Editing a minibinder against the Bacillus arginine repressor

A histidine, the only one in the site, sat in a loop at the edge of a surface made of strands and helices, where hydrophobic side chains lay among many charged ones. That surface belonged to the target, the arginine repressor from Bacillus (the sequence may cover just one domain), and the binder was a 64-residue miniprotein. All structures and outcomes here were predicted by computation, and none was measured in an experiment.

Target sequence: MNYPYGSDEFNIDIDIRRQFIFYASDKKLALVLEKLAHMSVNITGILVAKDKSRKNFVRLVAGAPEGQTQESLRAARRILHNLGIRYKEIEIIVANTETPAGVPGFINQIYGLLWCRTEVKALFFGEENAIFITVSDVRKAIEALTQHCARRCSTDSYCD

Starting binder: DDDDDDDEYGLRIRIRRNADGSRSLDFTQSGGFSKEAKEIFEYFKSNEDEIIKRSKDPVTIRFS

This is the structural model for those sequences.
């Protein structure tokens, strides 16, 4: 098996952005999304999953792929507040690679560096194939991601 | 306040592998007002020497 590309060419851009976390009924979630669209607030990443209570658990990252502005954050906060939705704001890691599209193994490398060092609470794709990663300890995650060729959590420590 | 308050704030980290096998880490503040993002930037800046010492490969770190 030939591995002509992969981790040797991964250049990684990491952005730390704000993520909104909330529960909402179907109707309220629809209203949140409608109002964001009416205010021209982009959503670069979103996760929606039903819990056992039939509510939607939502992780939402407002803002453009280029960046998250204070105006976008204020708009999201106002919309959630006006709809009576309790929410949390926490950091989220947004990871991109400048290597050509179609290079396999990026998620494997990211997750393989993280899972034993910090809890990975969520991992999903967003706009422009960015990987959105919620962890319990962002500082430890950044330390792990910046130590390329450090020992992976798995037995696949190819750089060691 | 003004349009300046609408500027992107946050933390960006650029991780690059150099031709000689060393690495470059560029930490840039942009976007977000979170206390957590500022604390992360300051942590890495204050611990730069330890981070370099613990790296398996030679690494250069820049903060801006």
């Amino acid at each position: 098996m030939n591995y002509p590309y992969g981790s040797d060419e991964f250049n990684i851009d990491i952005d730390i952005r704000r993520q909104f976390i909330f529960y909402a009924s179907d109707k309220k979630l629809a209203l949140v999304l409608e109002k964001l669209a009416h205010m021209s607030v982009n959503i670069t990443g979103i996760l929606v999953a039903k819990d056992k209570s039939r509510k939607n658990f939502v992780r939402l990252v407002a803002g453009a792929p280029e960046g998250q502005t204070q105006e976008s954050l204020r708009a999201a906060r106002r919309i959630l507040h006006n709809l009576g939705i309790r929410y949390k704001e926490i950091e989220i890691i947004v990871a991109n690679t400048e290597t050509p599209a179609g290079v396999p193994g990026f998620i494997n490398q990211i997750y393989g560096l993280l899972w034993c060092r910090t809890e990975v609470k969520a991992l999903f794709f967003g706009e422009e194939n960015a990987i959105f990663i919620t962890v319990s300890d962002v500082r430890k995650a950044i330390e792990a991601l910046t130590q390329h060729c450090a020992r992976r959590c798995s037995t696949d420590s190819y750089c060691d | 306040d003004d349009d300046d308050d609408d500027d992107e704030y946050g933390l960006r980290i650029r991780i690059r592998r150099n031709a000689d096998g060393s690495r470059s880490l560029d930490f840039t503040q942009s976007g977000g007002f979170s206390k957590e993002a500022k604390e992360i930037f300051e942590y890495f800046k204050s611990n730069e020497d330890e981070i370099i010492k613990r790296s398996k490969d030679p690494v250069t770190i820049r903060f801006s």

At the start, the binder's first strand paired with the target strand running from I12 to I16. The binder's helix lay against target V138, R139, I142 and E143, and its second strand reached target T146 and the histidine, H148. Each design below was built on the best one so far, called the incumbent, and compared with it. Edits always refer to binder residues.

Design 1. Given D5L and K56N, the binder was predicted to bind the target no differently. Binder D5 had only grazed target Q70 and R74, and the leucine found no lasting partner. Binder K56 had formed a salt bridge with target D160, whereas the neutral asparagine merely brushed target H148. The bridge may have been worth little, or a new hydrogen bond from binder R17 to target H148 may have offset its loss. The starting binder remained the incumbent.

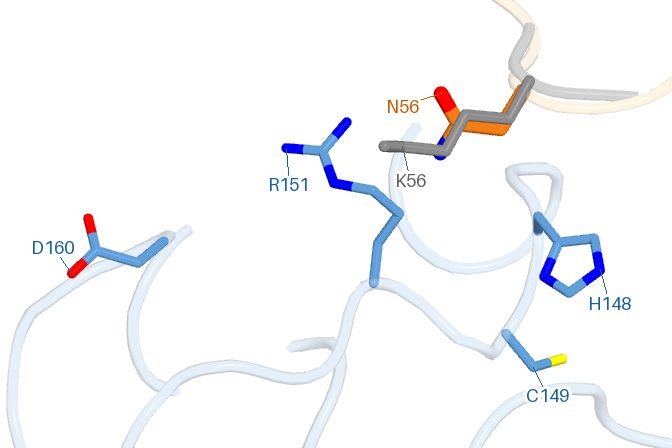
K56N is shown with the old side chain in gray, the new one in orange, and target H148, R151 and D160 in blue. These views use one predicted model apiece and draw its polar contacts as dashes; some don't hold up in repeat predictions, and the text doesn't count them.

Design 2. Y43M and F44I made the predicted binding weaker. Both positions lay in the binder's helix. Methionine still rested against target R139 and E143, but lacked the hydroxyl with which tyrosine had hydrogen-bonded to E143. Binder F44 had covered target I142 and E143, and the shorter, branched isoleucine held no contact. Lost aromatic packing was a plausible cause, though the two edits could not be separated. Neither was kept.

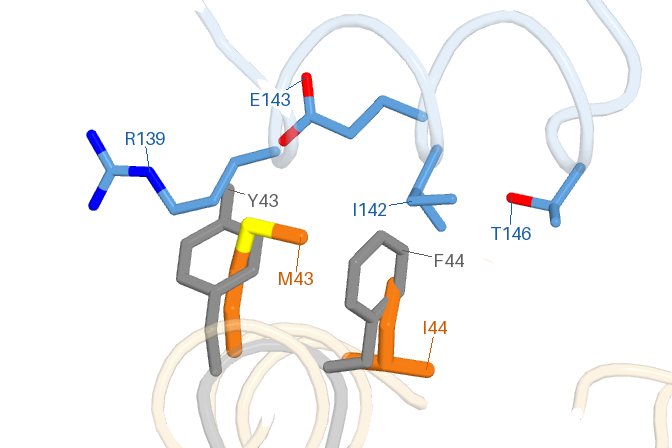
Y43M and F44I are shown with target R139, I142, E143 and T146.

Design 3. No effect on affinity was expected from R16Q with F33Y. On the binder's first strand, R16 had made salt bridges with target D13 and E98 and a hydrogen bond to the backbone of target I12. Glutamine retained only the packing against target N11. In a binder loop, F33 had no stable contact, and tyrosine just skimmed target Q70. Exposed salt bridges compete with water, which may explain why losing them seemed to cost so little. The incumbent stood.

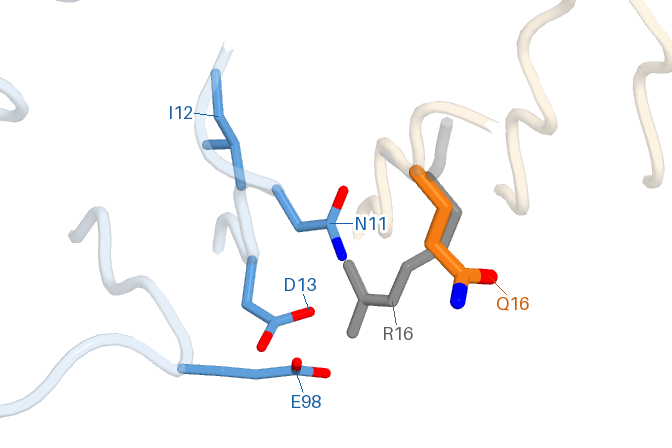
R16Q is shown with target N11, I12, D13 and E98.

Design 4. Predicted affinity after D6H and G31S was unchanged. Binder D6, in the acidic N-terminal tail, had sat against target E71, placing two negative charges together. Histidine removed that pairing but made no sustained contact of its own, and loop position 31 stayed off the target as either glycine or serine. A flexible tail can probably sidestep repulsion, leaving little to gain by removing it. Both edits were dropped.

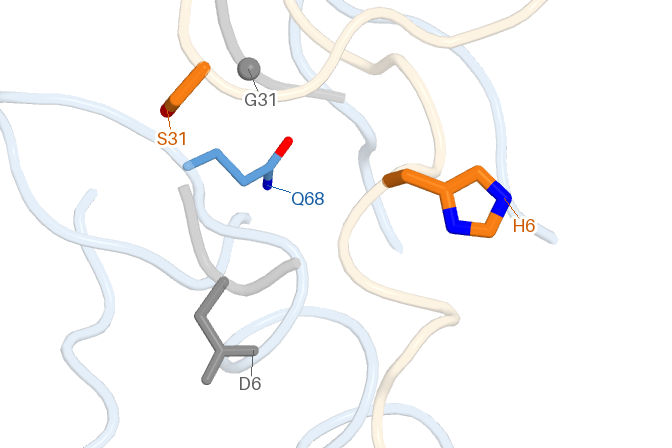
D6H and G31S are shown with target Q68, with the old binder overlaid on the new pose.

Design 5. What I13F with G32A did to modelled binding, relative to the incumbent, was reduce it. Binder I13, in the first strand, shared backbone hydrogen bonding with target I14 and nestled against target I14 and I142. Phenylalanine preserved all of this, and loop position 32 had no firm contact before or after, so the contacts did not explain the decline. The ring may have fitted less comfortably, or the loop may have needed glycine's flexibility. The incumbent was retained.

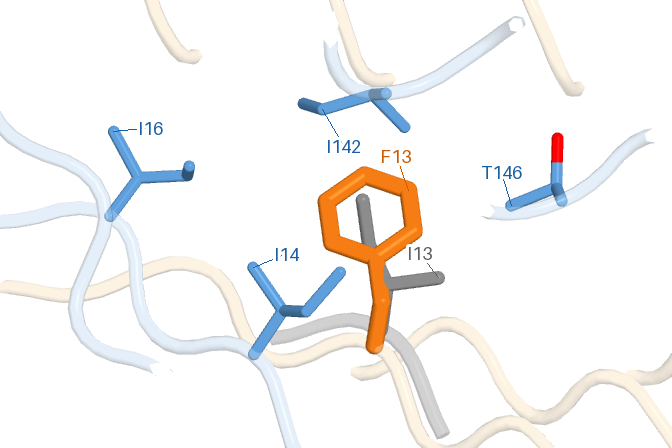
I13F is shown with target I14, I16, I142 and T146.

Design 6. The variant with D7K and S55Q was set against the incumbent, and its predicted binding was superior. In the binder's tail, D7 had grazed target Q70, and lysine lightly touched target Q68, T69 and Q70. In a binder loop, S55 had lacked a partner, while the longer glutamine hydrogen-bonded to the backbone of target H148. Binder D5 also gained backbone pairing with target E71 and a salt bridge with target R74, and binder Y9 bonded to target E91. Either the glutamine's reach or a better-seated tail could have helped. This design became the incumbent.

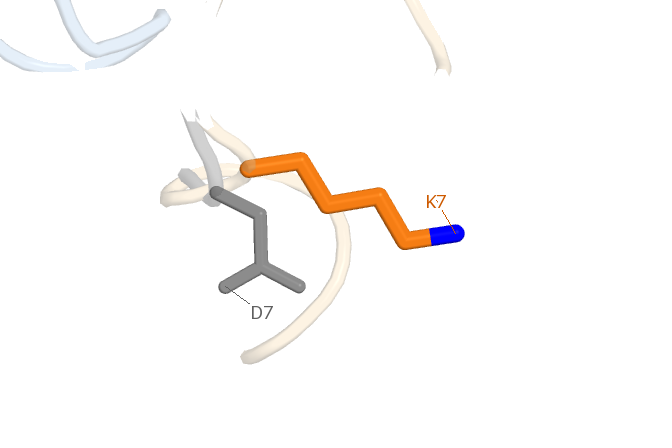
D7K is shown, with no target residue near enough to be drawn.

Design 7. With Y9A and Y43W, the binder was expected to bind about as well as the incumbent. Binder Y9, in the tail, had leaned on target R17, R18, Q68 and L73 and hydrogen-bonded to target E91. Alanine kept only the backbone pairing with target Q68. Tryptophan at binder position 43 stayed against target R139 and E143 but lost the hydrogen bond. New contacts, from binder A37 to target E91 and from binder F44 to target R139, may have compensated. The edits were not carried forward.

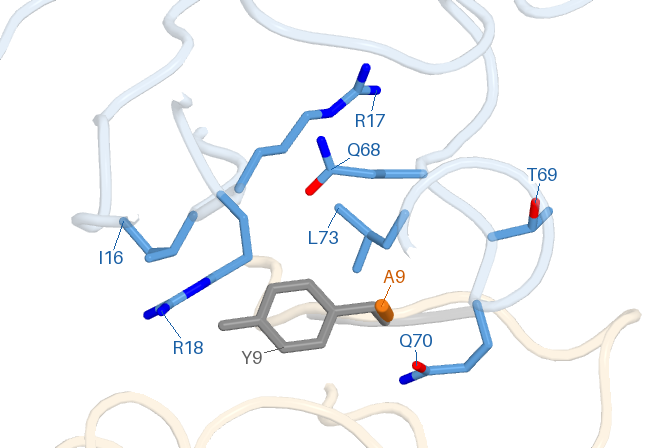
Y9A is shown with target R17, R18, Q68 and L73.

Design 8. D6N and Y43W made the computed binding no different. Asparagine removed the binder's negative charge beside target E71, but only brushed that residue and target T69. Tryptophan again lay on target R139 and E143 without the tyrosine's hydrogen bond. Together with design 7, this suggested that a large ring could serve at position 43 without the hydroxyl. Design 6 remained the incumbent.

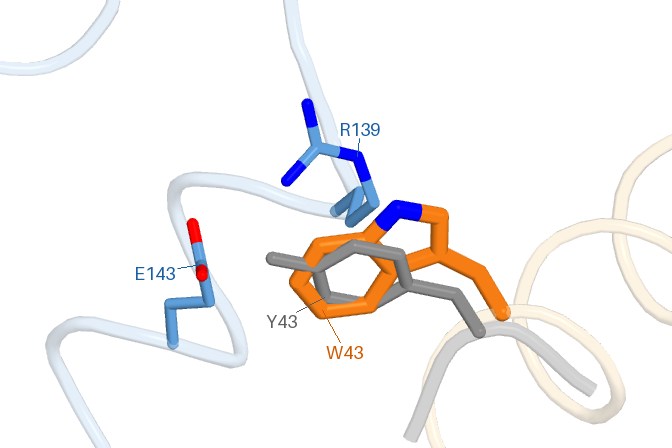
Y43W is shown with target R139 and E143.

Design 9. The predicted effect of L11V and R17K on affinity was negligible. These positions lay at opposite ends of the binder's first strand. Valine, like leucine, paired with the backbone of target I16 and rested on its side chain. Lysine kept the backbone hydrogen bond to target N11 but lost arginine's bond to the backbone of target D8. Both edits were conservative and left the main-chain pairing intact, which probably explained the tie. Neither was adopted.

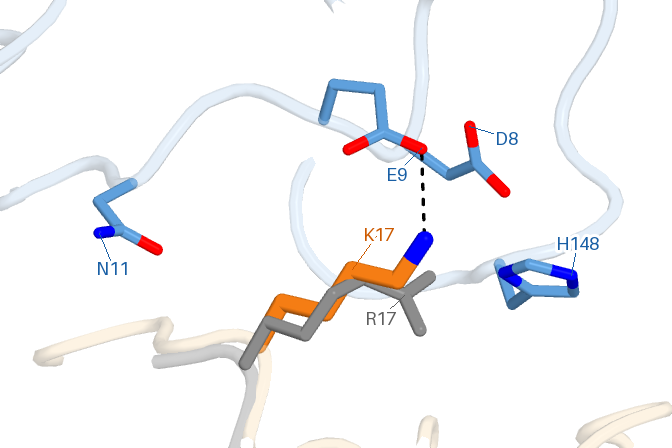
R17K is shown with target D8, E9, N11 and H148.

Design 10. Predicted affinity after E8G and R23Y was greatly reduced. Binder E8 had lain against target G67, and glycine only skimmed target Q68 and T69. On the binder's second strand, R23 had hydrogen-bonded to the backbone of target T146 and leaned on target H148. Tyrosine kept the histidine contact alone. The binder shifted on the target, and the bonds that D5 and Y9 had gained in design 6 disappeared. A looser tail or the loss of arginine's bond could have been responsible, and both edits were discarded.

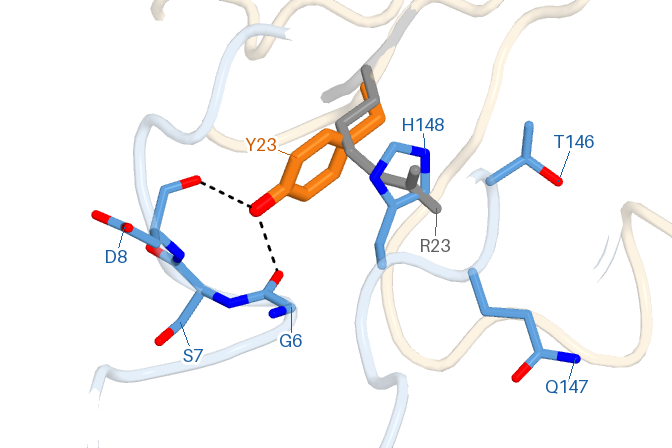
R23Y is shown with target D8, T146, Q147 and H148.

Design 11. Relative to the incumbent, L11K with I15T sharply lowered the modelled binding. Lysine gave up both the backbone pairing and the packing that binder L11 had with target I16, and lay against target D13 instead. Threonine at binder position 15 kept its backbone pairing with target I12, added a hydrogen bond there and still touched target T146, but no longer packed against I12. Polar side chains presumably suited this hydrophobic face poorly, although the share of each edit was unknown. The incumbent stayed.

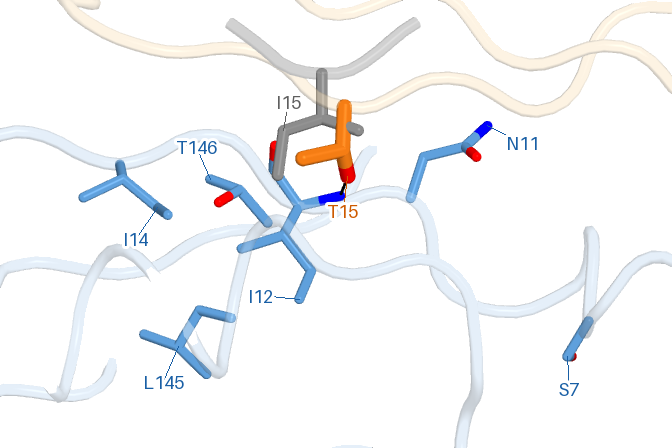
I15T is shown with target I12, I14, L145 and T146.

Design 12. When the variant with R12K and A37Q was compared with the incumbent, its predicted binding proved stronger. On the binder's first strand, R12 had formed a salt bridge with target D15 but sat near the like charge of target R17. Lysine avoided that repulsion, touched D15 without the bridge, and kept a hydrogen bond to the backbone of target E66. In the binder's helix, A37 had made no lasting contact. Glutamine reached target I16 and E91, lying against both and hydrogen-bonding to the I16 backbone and to E91, which binder Y9 released. Filling this gap with an amide was a plausible benefit, but was not tested alone. Both edits entered the new incumbent.

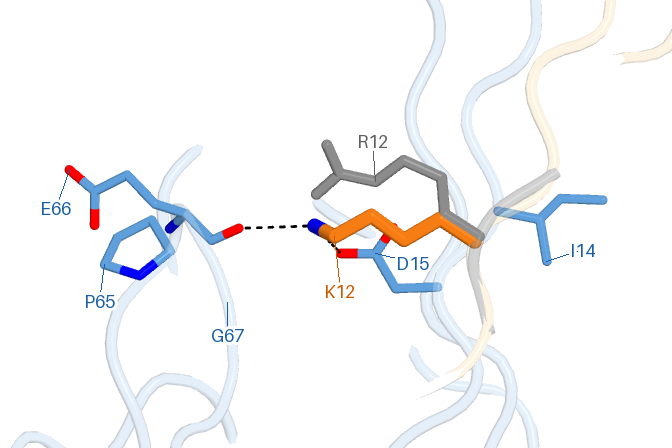
R12K is shown with target I14, D15 and E66.

Design 13. Given G10D and R23W, the binder was predicted to bind far worse. Binder G10, just before the first strand, had lightly touched target I16, and aspartate brought a negative charge close to target D15. Tryptophan at binder position 23 lost the bond to the target T146 backbone and the contact with target H148, settling on target Q147 instead. Charge repulsion and the missing arginine were both credible causes. Design 12 remained the incumbent.

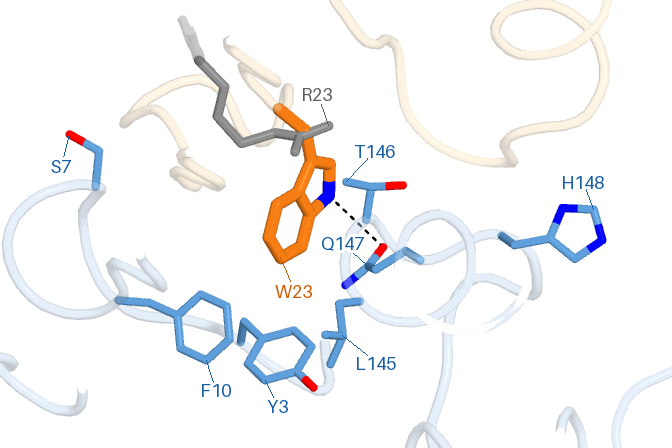
R23W is shown with target F10, T146, Q147 and H148.

Design 14. Y9A and R17K made the predicted binding stronger. Binder Y9 had paired with the backbone of target Q68 and rested on target T69, Q70 and L73, and alanine let all of these go. Binder R17 had bonded to target D8. Lysine instead formed a salt bridge with target E9 and hydrogen bonds to the backbones of target L145 and Q147, while keeping the backbone bond to target N11. Binder R23 also bridged to target E9, and binder I13 and I15 gained packing with target I16 and L145 respectively, although binder L11 left I16. Each edit had appeared earlier in a tie, so the benefit seemed to depend on their combination or on the edits from design 12. Both were carried forward.

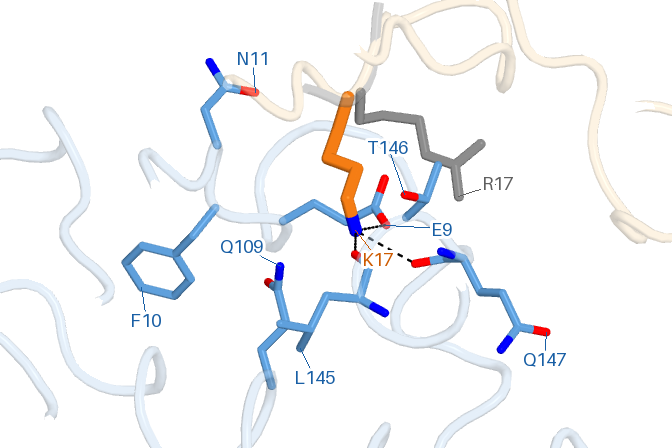
R17K is shown with target E9, N11, L145 and Q147, with the old binder overlaid on the new pose.

Design 15. The expected effect of R23W and E36Q on affinity was strongly detrimental. Binder R23 had bridged to target E9 and lain against target T146 and H148, whereas tryptophan touched only target F10. In the binder's helix, glutamine stayed against target E91 but lost the salt bridge of E36 with target R18. The binder moved, and its K17 lost the backbone bond to target N11. Removing charge pairs at separate parts of the interface may have unseated it. Neither edit was kept.

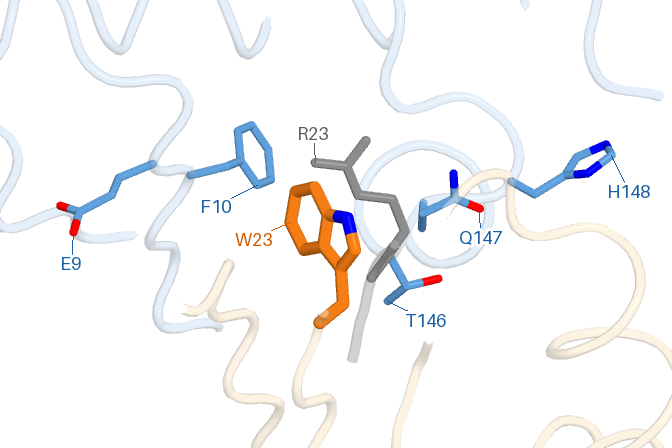
R23W is shown with target E9, F10, T146 and H148.

Design 16. Computed affinity after R23W and Y43W was much lower. Tryptophan at binder position 23 replaced the arginine's contacts with nothing stable. At position 43 it covered target R139 and E143, again without the hydrogen bond. The binding position changed, and binder K12 lost a salt bridge with target D15. Because Y43W had been tolerated in designs 7 and 8, R23W was the likelier cause. The incumbent stood.

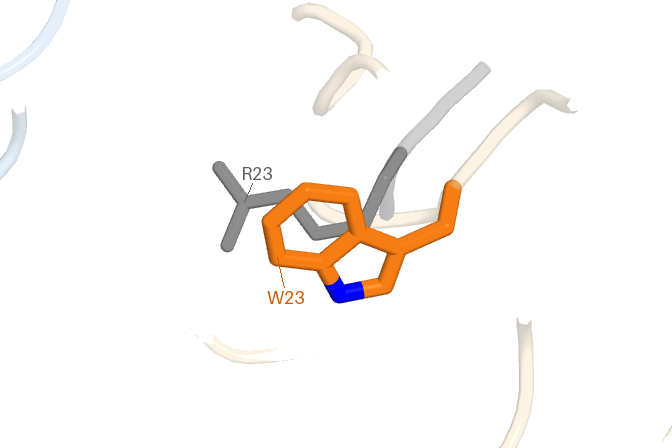
R23W is shown with the old binder overlaid on the new pose and no target residue near enough to be drawn.

Design 14 was the best overall, carrying D7K, Y9A, R12K, R17K, A37Q and S55Q. It was predicted to bind far better than the starting binder, with a confidently modelled interface.

Final binder: DDDDDDKEAGLKIRIRKNADGSRSLDFTQSGGFSKEQKEIFEYFKSNEDEIIKRQKDPVTIRFS

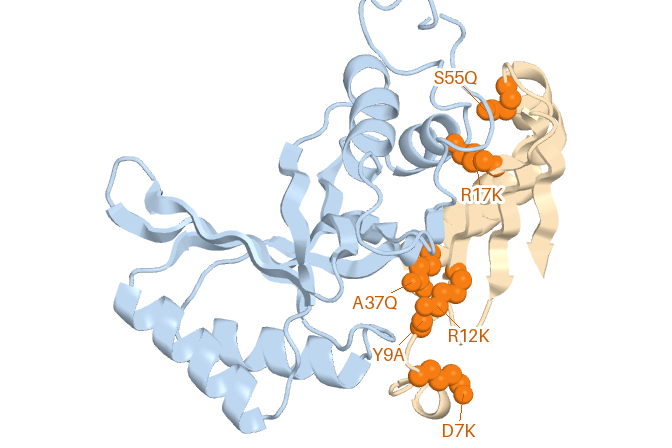
The final complex is shown with the target in pale blue, the binder in pale orange, and the side chains that differ from the start as orange spheres.

The predictions favored a binder strand paired with target I12 and I14, with aliphatic side chains at binder positions 13 and 15 facing target I12, I14, I16, I142, L145 and T146. In the helix, they favored a large aromatic residue at 43 and phenylalanine at 44, over target R139, I142 and E143. Around this core, the preferred design had binder K17 and R23 at target E9, K12 at target D15, E36 at target R18, and Q37 reaching the backbone of target I16.

The clearest thing to avoid was an aromatic residue at binder position 23, which accompanied a large predicted loss every time. Polar residues at 11 and 15, acid at 10, phenylalanine at 13, glycine at 8, loss of the charge at 36 and removal of the rings at 43 and 44 also appeared in disfavored designs. Since edits always came in pairs, these were warnings about combinations more than verdicts on single residues.